User: What surface does this minibinder cover on its target, a DUF924 domain-containing protein from a Gammaproteobacteria bacterium?

Target: MYGSLIEYWFSDEVSARWFNSTPEFDRQLLARYGETWQLARQGELDSWCDIAVGSLAMVILLDQCPLNMFRGSAKSFSTEARSRETARAAIDQGFDQDLTASQKSFLYMPFMHSEDLDDQALALKLFDQPGLEENLRFSRHHYGIVERFGRFPHRNEILGRKSTDSEVEYLNSKQGFKG

Starting binder: MSPERAERIFRRLFDFILARDTPRARSLAYALGYIFRQFGNLEVALDLLEEYDPELGREVREEYERLVEEE

Co-folded model of the target and the binder:
């Protein structure tokens, strides 16, 4: 049920773990929503997207939950494209208009995860509103990376992609080794 | 550094920043966590935090170096 996912995700307990997760929380989330994620992947939960709260739950399930459930694996990115499709459809229907800033931040986040520059540009526009100033700052950084390289170089190894010379130079500078 | 070790160190840095108990500290802790989650690389997250707030970012990097030695 999408309503219970929303209540769970935004609860005090879980929201404390959004950006400060633990292996125990990751296992708990996998146990709780791993099967639901599989159903969503198979198209069994598409009716969630008929309303605003269901669309938000789908985006969180497809974009955010894999980062916990499949940490360190390429599988963690496997449903990002579908999350962006879901988010775009929700926005086109005006479902984001009454969401809180916190809820909007999750609905829009799949665009900032995209290696498509048009999606990154959309993220910049979406985050440019009151309450989302930090998201906009992060979106600008992500935009700059995709504008420069056409992709996220830090994902190359996990995705089995060969880094270009300029990406290797970038990755070495970002790992703090400057002599 | 293994993903598990990076996550443990991140969590301690997150708490280290939050111990300041200010709205700015909360914003910067969220920034660290957001960047680390997006990039999956703690060094990149630390670099970007230093760009956002050089003074706090340096303190966080010093604590990071201490934690790496400890573990």
């Amino acid at each position: 049920m999408y309503g219970s996912l929303i209540e769970y995700w935004f609860s005090d307990e879980v929201s404390a773990r959004w950006f400060n997760s633990t292996p125990e929380f990751d296992r708990q989330l996998l146990a709780r929503y791993g099967e639901t994620w599989q159903l969503a992947r198979q198209g069994e939960l598409d009716s969630w997207c008929d309303i605003a709260v269901g669309s938000l739950a789908m985006v969180i399930l497809l974009d955010q939950c894999p980062l916990n459930m499949f940490r360190g694996s390429a599988k963690s990115f496997s449903t990002e494209a579908r999350s962006r499709e879901t988010a775009r459809a929700a926005i086109d229907q005006g479902f984001d208009q009454d969401l809180t800033a916190s809820q909007k931040s999750f609905l829009y986040m799949p665009f900032m995860h995209s290696e498509d520059l048009d999606d990154q540009a959309l993220a910049l526009k979406l985050f440019d509103q009151p309450g989302l100033e930090e998201n906009l700052r992060f979106s600008r950084h992500h935009y700059g990376i995709v504008e420069r390289f056409g992709r996220f170089p830090h994902r190359n190894e996990i995705l089995g992609r060969k880094s270009t010379d300029s990406e290797v130079e970038y990755l070495n500078s970002k790992q703090g080794f400057k002599g | 550094m293994s993903p598990e070790r990076a996550e443990r160190i991140f969590r301690r840095l997150f708490d280290f920043i939050l111990a300041r108990d200010t709205p700015r500290a909360r914003s910067l802790a969220y920034a660290l966590g957001y960047i680390f989650r997006q990039f999956g690389n703690l060094e990149v997250a630390l670099d970007l935090l230093e760009e956002y707030d050089p003074e706090l970012g340096r303190e966080v990097r010093e604590e990071y170096e201490r934690l790496v030695e400890e573990e």

Model: It covers a largely helical surface with an adjoining loop. The binder's first helix lies against target Asn20 in that loop. Its second meets the target's Phe19, Phe138 and several histidines, and its third runs past target Arg137 and His141. All structures and binding effects here are computational predictions, with no experimental measurements behind them.

User: What does Y52F do to the starting design?

Model: It ranks about the same, so the start remains the baseline. In the third helix, binder Tyr52 rests against target Arg137. Phenylalanine keeps that contact and adds Phe138, suggesting the hydroxyl is dispensable here.

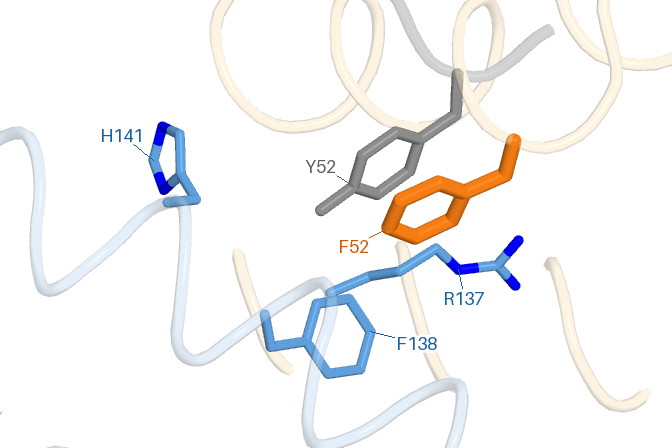
Y52F beside target Arg137, Phe138 and His141, with the old side chain gray, the new one orange and target residues blue. Throughout, dashed lines are the polar contacts of just the one model drawn; a bond that most other predictions lack is treated as absent in the text.

User: And R11S, in the first helix?

Model: That design ranks worse and is dropped. Binder Arg11 only grazes target Asn20, Ser21 and Thr22, yet with serine no reliable pose emerges. Such light contacts don't explain the loss.

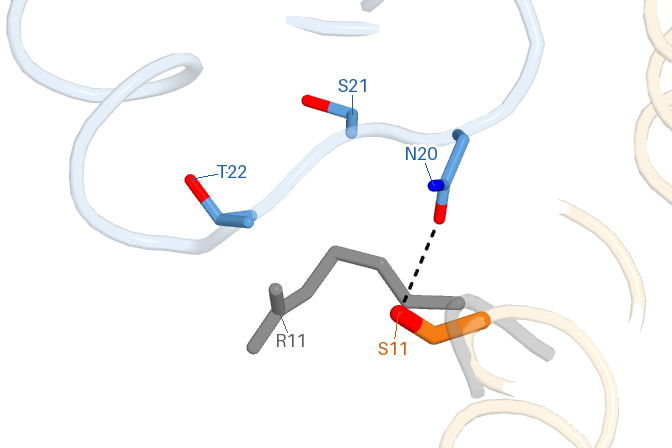
R11S near target Asn20, Ser21 and Thr22.

User: How does E7Y/Q38E fare?

Model: It is predicted to bind more tightly and becomes the baseline. Binder Glu7 has a salt bridge to target Arg71, whereas tyrosine hydrogen-bonds to that arginine and lies against both it and Pro23. In the second helix, Glu38 still touches target His113, but its hydrogen bond goes to His142 instead. The pose also shifts, and neither swap can take the credit alone.

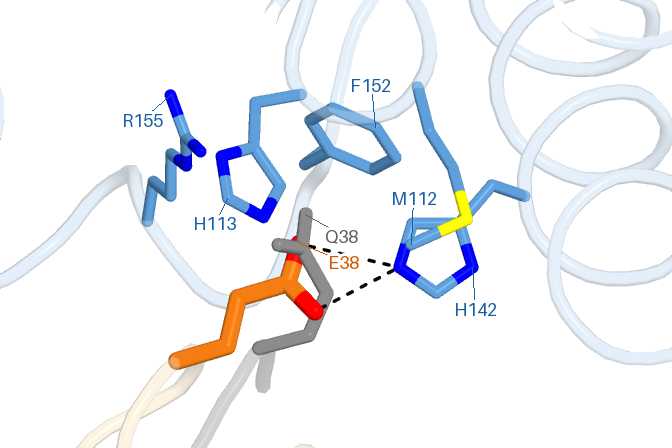
Q38E among target His113, His142 and Arg155.

User: What about R61H, in the fourth helix?

Model: The ranking is essentially unchanged, and the swap isn't kept. Binder Arg61 sits near the like-charged target Lys178. Histidine removes that pairing, hydrogen-bonds to the backbone of target Gln175 and touches Gly176 and Phe177. The new contacts bring no evident benefit.

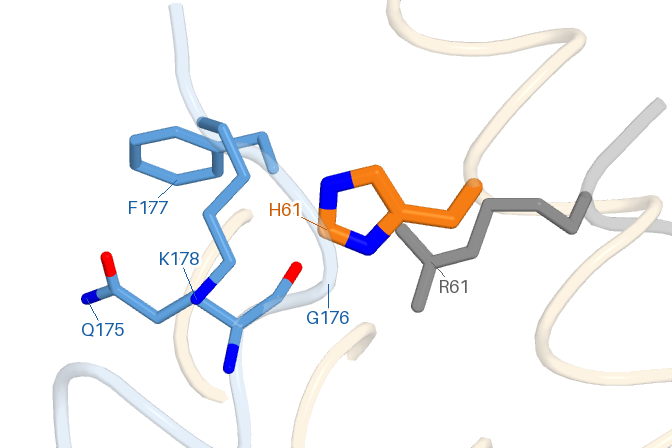
R61H beside target Gln175, Gly176, Phe177 and Lys178.

User: What happens with V44N/E51T?

Model: It ranks far worse, so the baseline stands. In the third helix, binder Val44 sits against target His154, and Glu51 forms a salt bridge with target Lys174. The variant has no dependable pose. Losing either the nonpolar contact or the charge pair could be responsible.

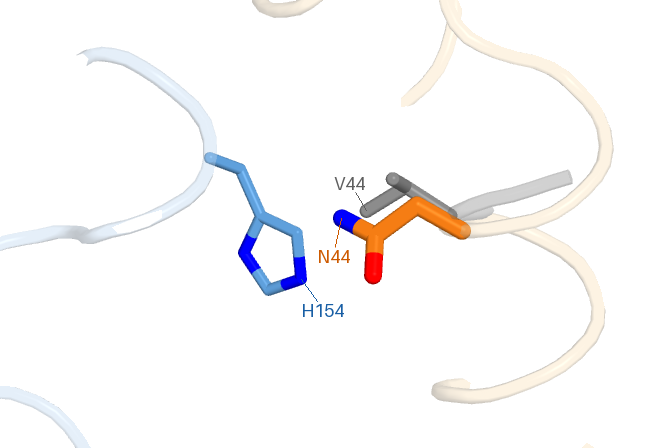
V44N near target His154, with the variant laid onto the earlier design's pose.

User: And F10Y/F14H?

Model: This design is predicted to bind much more weakly and is set aside. Both binder phenylalanines lie against target Asn20, and the variant cannot be placed with confidence. More polar rings may suit this patch poorly, or may unsettle the binder's own packing.

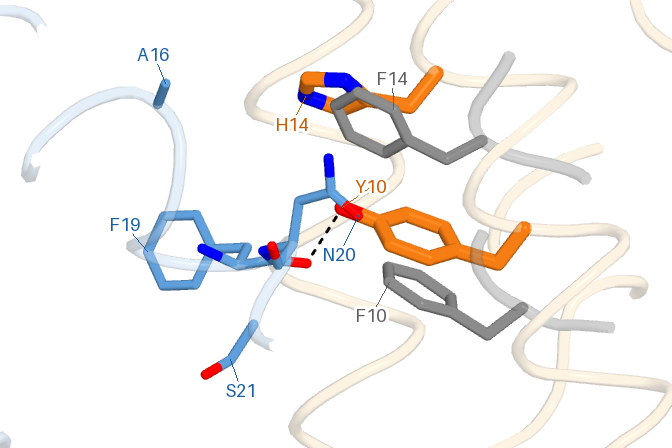
F10Y/F14H near target Phe19, Asn20 and Ser21.

User: What does V44D/Y52F give?

Model: It ranks worse and isn't carried forward. In the baseline, binder Val44 touches target His154, while Tyr52 hydrogen-bonds to target Arg137 and contacts it and Phe138. The variant's pose is uncertain. Since Y52F alone was neutral earlier, suspicion falls on the aspartate: like asparagine, it puts a short polar group in valine's place.

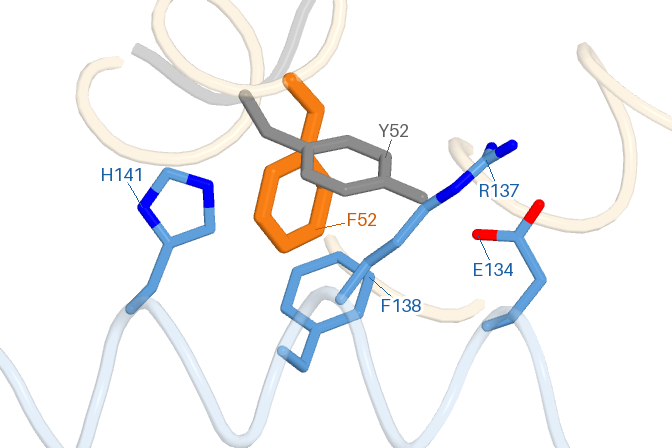
Y52F near target Arg137 and Phe138, with the variant laid onto the earlier design's pose.

User: And D47A/Y52F?

Model: It ranks far better and takes over as the baseline. In the third helix, binder Ala47 touches target Lys174, as aspartate did. Phe52 gives up the hydroxyl but extends its packing from target Arg137 and Phe138 to His141. Binder Tyr34 also gains a hydrogen bond to target Gln64. Alanine favors helices and is easier to bury than aspartate, which may help, but D47A is never tested alone.

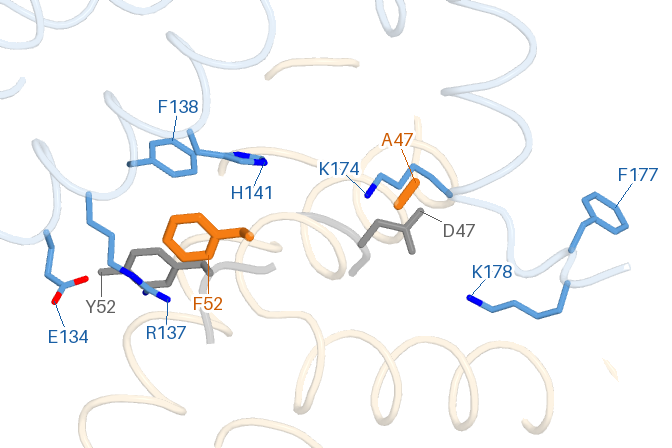
D47A/Y52F with target Arg137, Phe138, His141 and Lys174.

User: How about F10V/F39Y?

Model: The pair is expected to reduce affinity sharply, and the baseline stays. Binder Val10 hardly reaches target Asn20, which phenylalanine covers. At the end of the second helix, Tyr39 keeps target His154 and Arg155 but loses Phe152, and neighboring binder Glu38 loses its hydrogen bond to target His142. Either the smaller side chain or the added hydroxyl could be the cause.

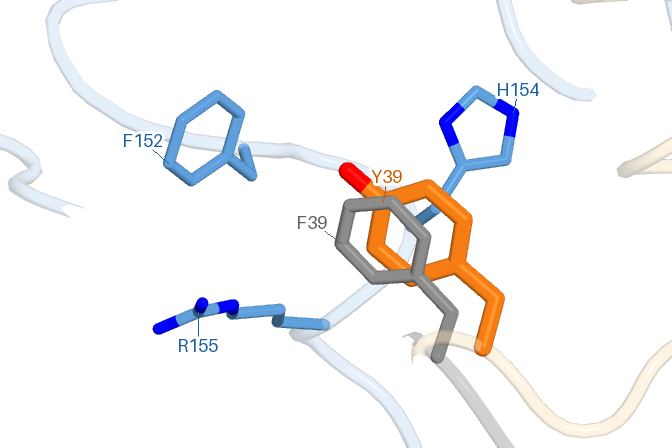
F39Y beside target Phe152, His154 and Arg155.

User: What is the result of Y7L/L48M?

Model: It ranks far worse and is discarded. Binder Tyr7 now rests on target Thr22 and Pro23, and leucine touches those plus Ser21 and Arg71. Binder Met48 meets target His141 and His154, just as Leu48 does. These contacts don't account for the drop, though hydrogen bonds vanish elsewhere, from binder Ser27 to target Glu134 and from binder Tyr34 to target Gln64.

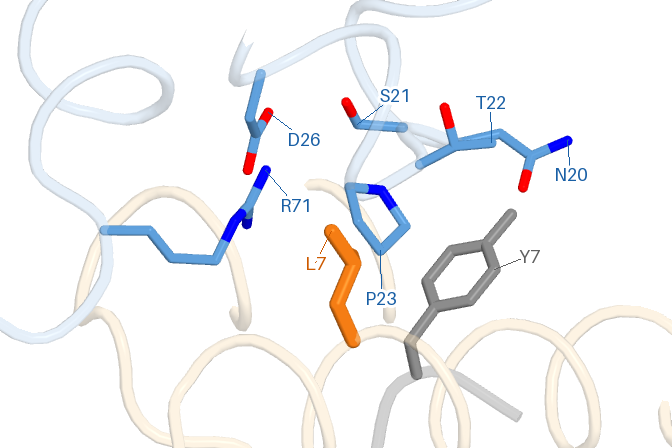
Y7L near target Ser21, Thr22, Pro23 and Arg71.

User: And Y7H by itself?

Model: The prediction is much weaker binding, so Tyr7 stays. Histidine keeps target Thr22 and Pro23 and adds Arg71, but binder Tyr30 loses target Phe19, and binder Tyr34 again loses its bond to Gln64. This lone swap shows that position 7 is sensitive, perhaps because tyrosine helps seat the rest of the binder.

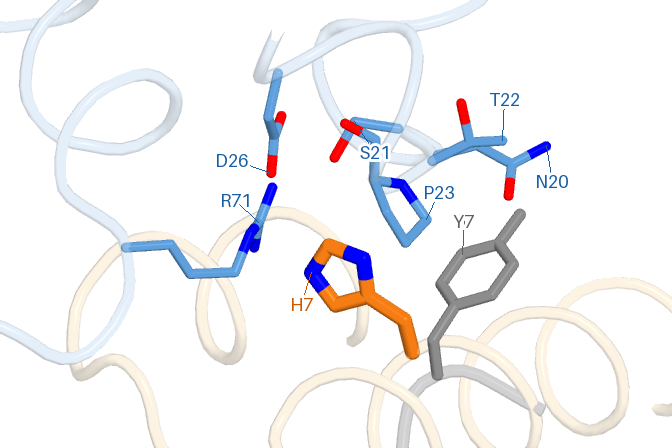
Y7H near target Thr22, Pro23 and Arg71.

User: What about Y7F/Y34F?

Model: That design ranks worse, leaving the baseline in place. Binder Phe7 adds contacts with target Ser21 and Arg71. In the second helix, Phe34 stays among target Phe19, Met109 and Phe138 and adds Met112, but cannot make tyrosine's hydrogen bonds to Gln64 and His113. At least one of the hydroxyls appears useful.

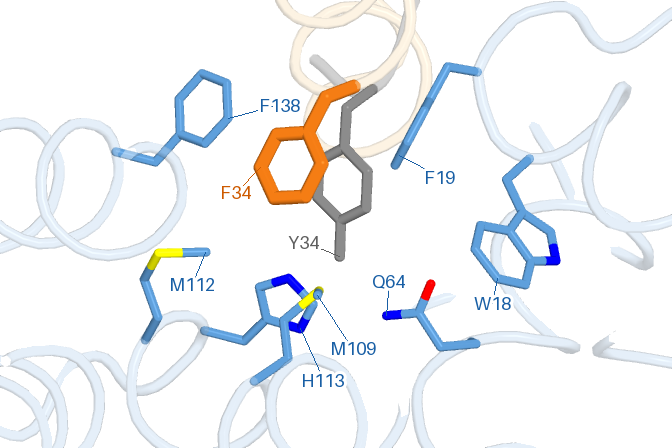
Y34F among target Phe19, Gln64, Met109, His113 and Phe138.

User: How does G33F/R37Y do?

Model: It ranks far worse and is not adopted. In the second helix, binder Gly33 just brushes target Phe19, while Arg37 hydrogen-bonds to target Gln64 and Asn68 and lies along Leu67 and Arg71. No trustworthy pose results. Two rings may crowd this spot, and tyrosine is unlikely to reproduce arginine's bonding.

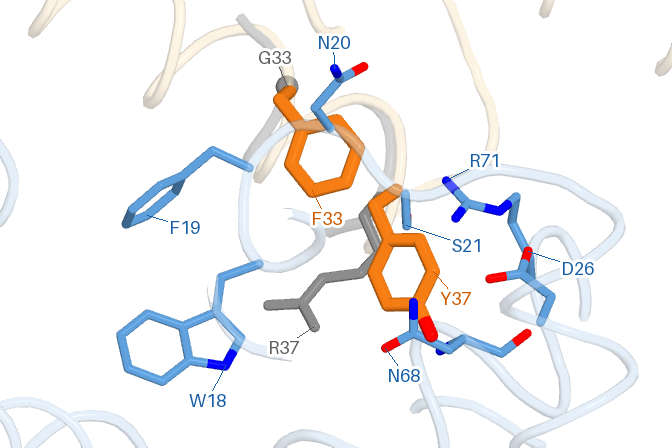
G33F/R37Y near target Phe19, Asn68 and Arg71, with the variant laid onto the earlier design's pose.

User: And F14W?

Model: The swap is expected to enhance affinity, and it enters the baseline. Binder Phe14 contacts target Asn20, and tryptophan keeps that while reaching Phe19. Its broader ring plausibly covers more of the loop.

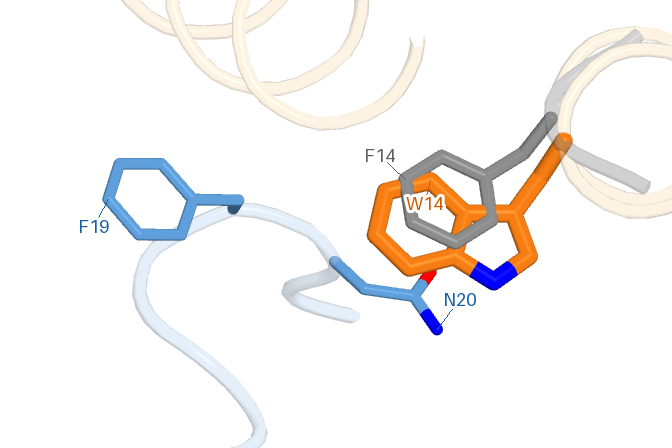
F14W beside target Phe19 and Asn20.

User: What comes of F39V/F52Y?

Model: It is predicted to bind more weakly, so neither swap is kept. Binder Val39 retains target His154 but loses Phe152 and Arg155. Binder Tyr52 packs much like phenylalanine, though a backbone hydrogen bond to target Arg137 disappears. Given the earlier neutral exchange at position 52, the lost ring at 39 is the likelier cause.

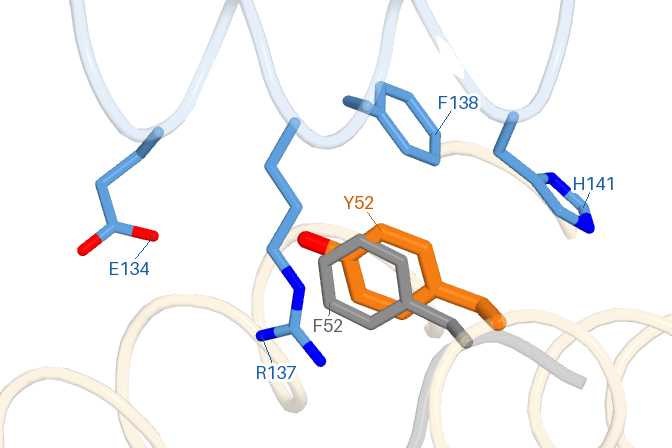
F52Y beside target Arg137, Phe138 and His141.

User: And I35A/V44Y?

Model: It ranks better and becomes the baseline. In the second helix, binder Ala35 still touches target Phe138, as isoleucine did. Where Val44 meets target His154, Tyr44 instead hydrogen-bonds to His141 and Tyr170 and packs against both and Lys174. The pose shifts: binder Arg24 gains a salt bridge with target Glu134, while binder Trp14 loses target Phe19 and Tyr34 its bond to Gln64. Tyrosine's reach may help, and alanine may allow the shift, but their effects aren't separated.

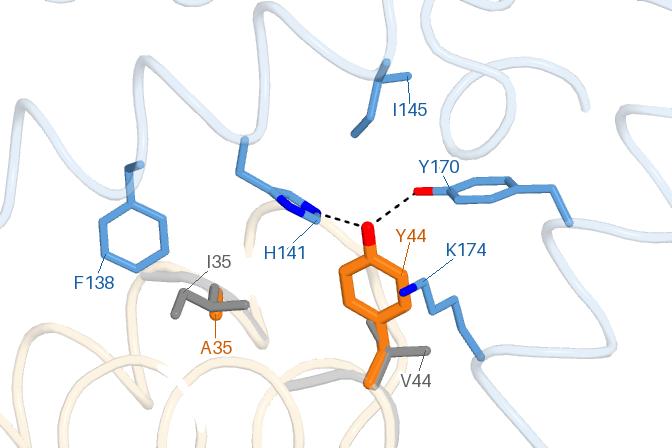
I35A/V44Y with target Phe138, His141, Tyr170 and Lys174, the old binder laid onto the new pose.

User: Which design is best overall, and what does this target want?

Model: The best carries E7Y/F14W/I35A/Q38E/V44Y/D47A/Y52F. It ranks far better than the start, and its interface is predicted with confidence.

Final binder: MSPERAYRIFRRLWDFILARDTPRARSLAYALGYAFREFGNLEYALALLEEFDPELGREVREEYERLVEEE

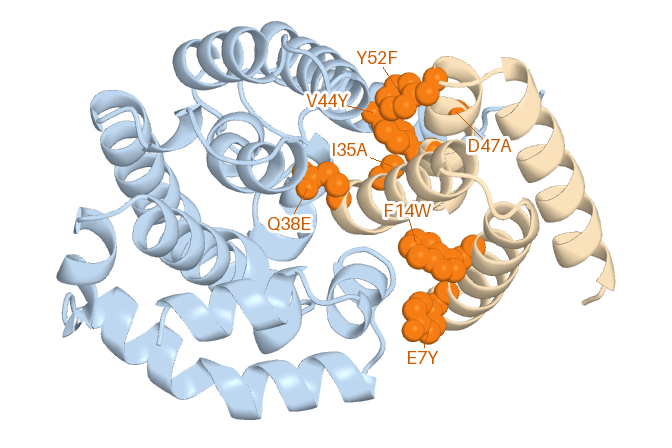
The final complex, with the target pale blue, the binder pale orange and side chains that differ from the start as orange spheres.

The predictions favor aromatic side chains across this surface. Along the target's loop, that means binder Tyr7, bonded to the Ser21 backbone, with Phe10 and Trp14 against Asn20, which binder Arg11 also hydrogen-bonds. In the middle, binder Tyr34 packs among target Phe19, Met112 and Phe138 and bonds to His113, with a small Ala35 beside it. Binder Arg37 bonds to target Gln64, and Glu38 pairs with target Arg155.

Around target His141, they favor binder Phe39, Leu48 and a tyrosine at 44 that can both pack and hydrogen-bond. Binder Phe52 covers target Arg137 and Phe138, and alanine suits position 47.

The clearest swaps to avoid are histidine at binder position 7 and serine at 11. With less certainty, because they come in pairs, the predictions also disfavor short polar residues at 44, replacing Phe10 or Phe39, histidine at 14, and rings at 33 and 37.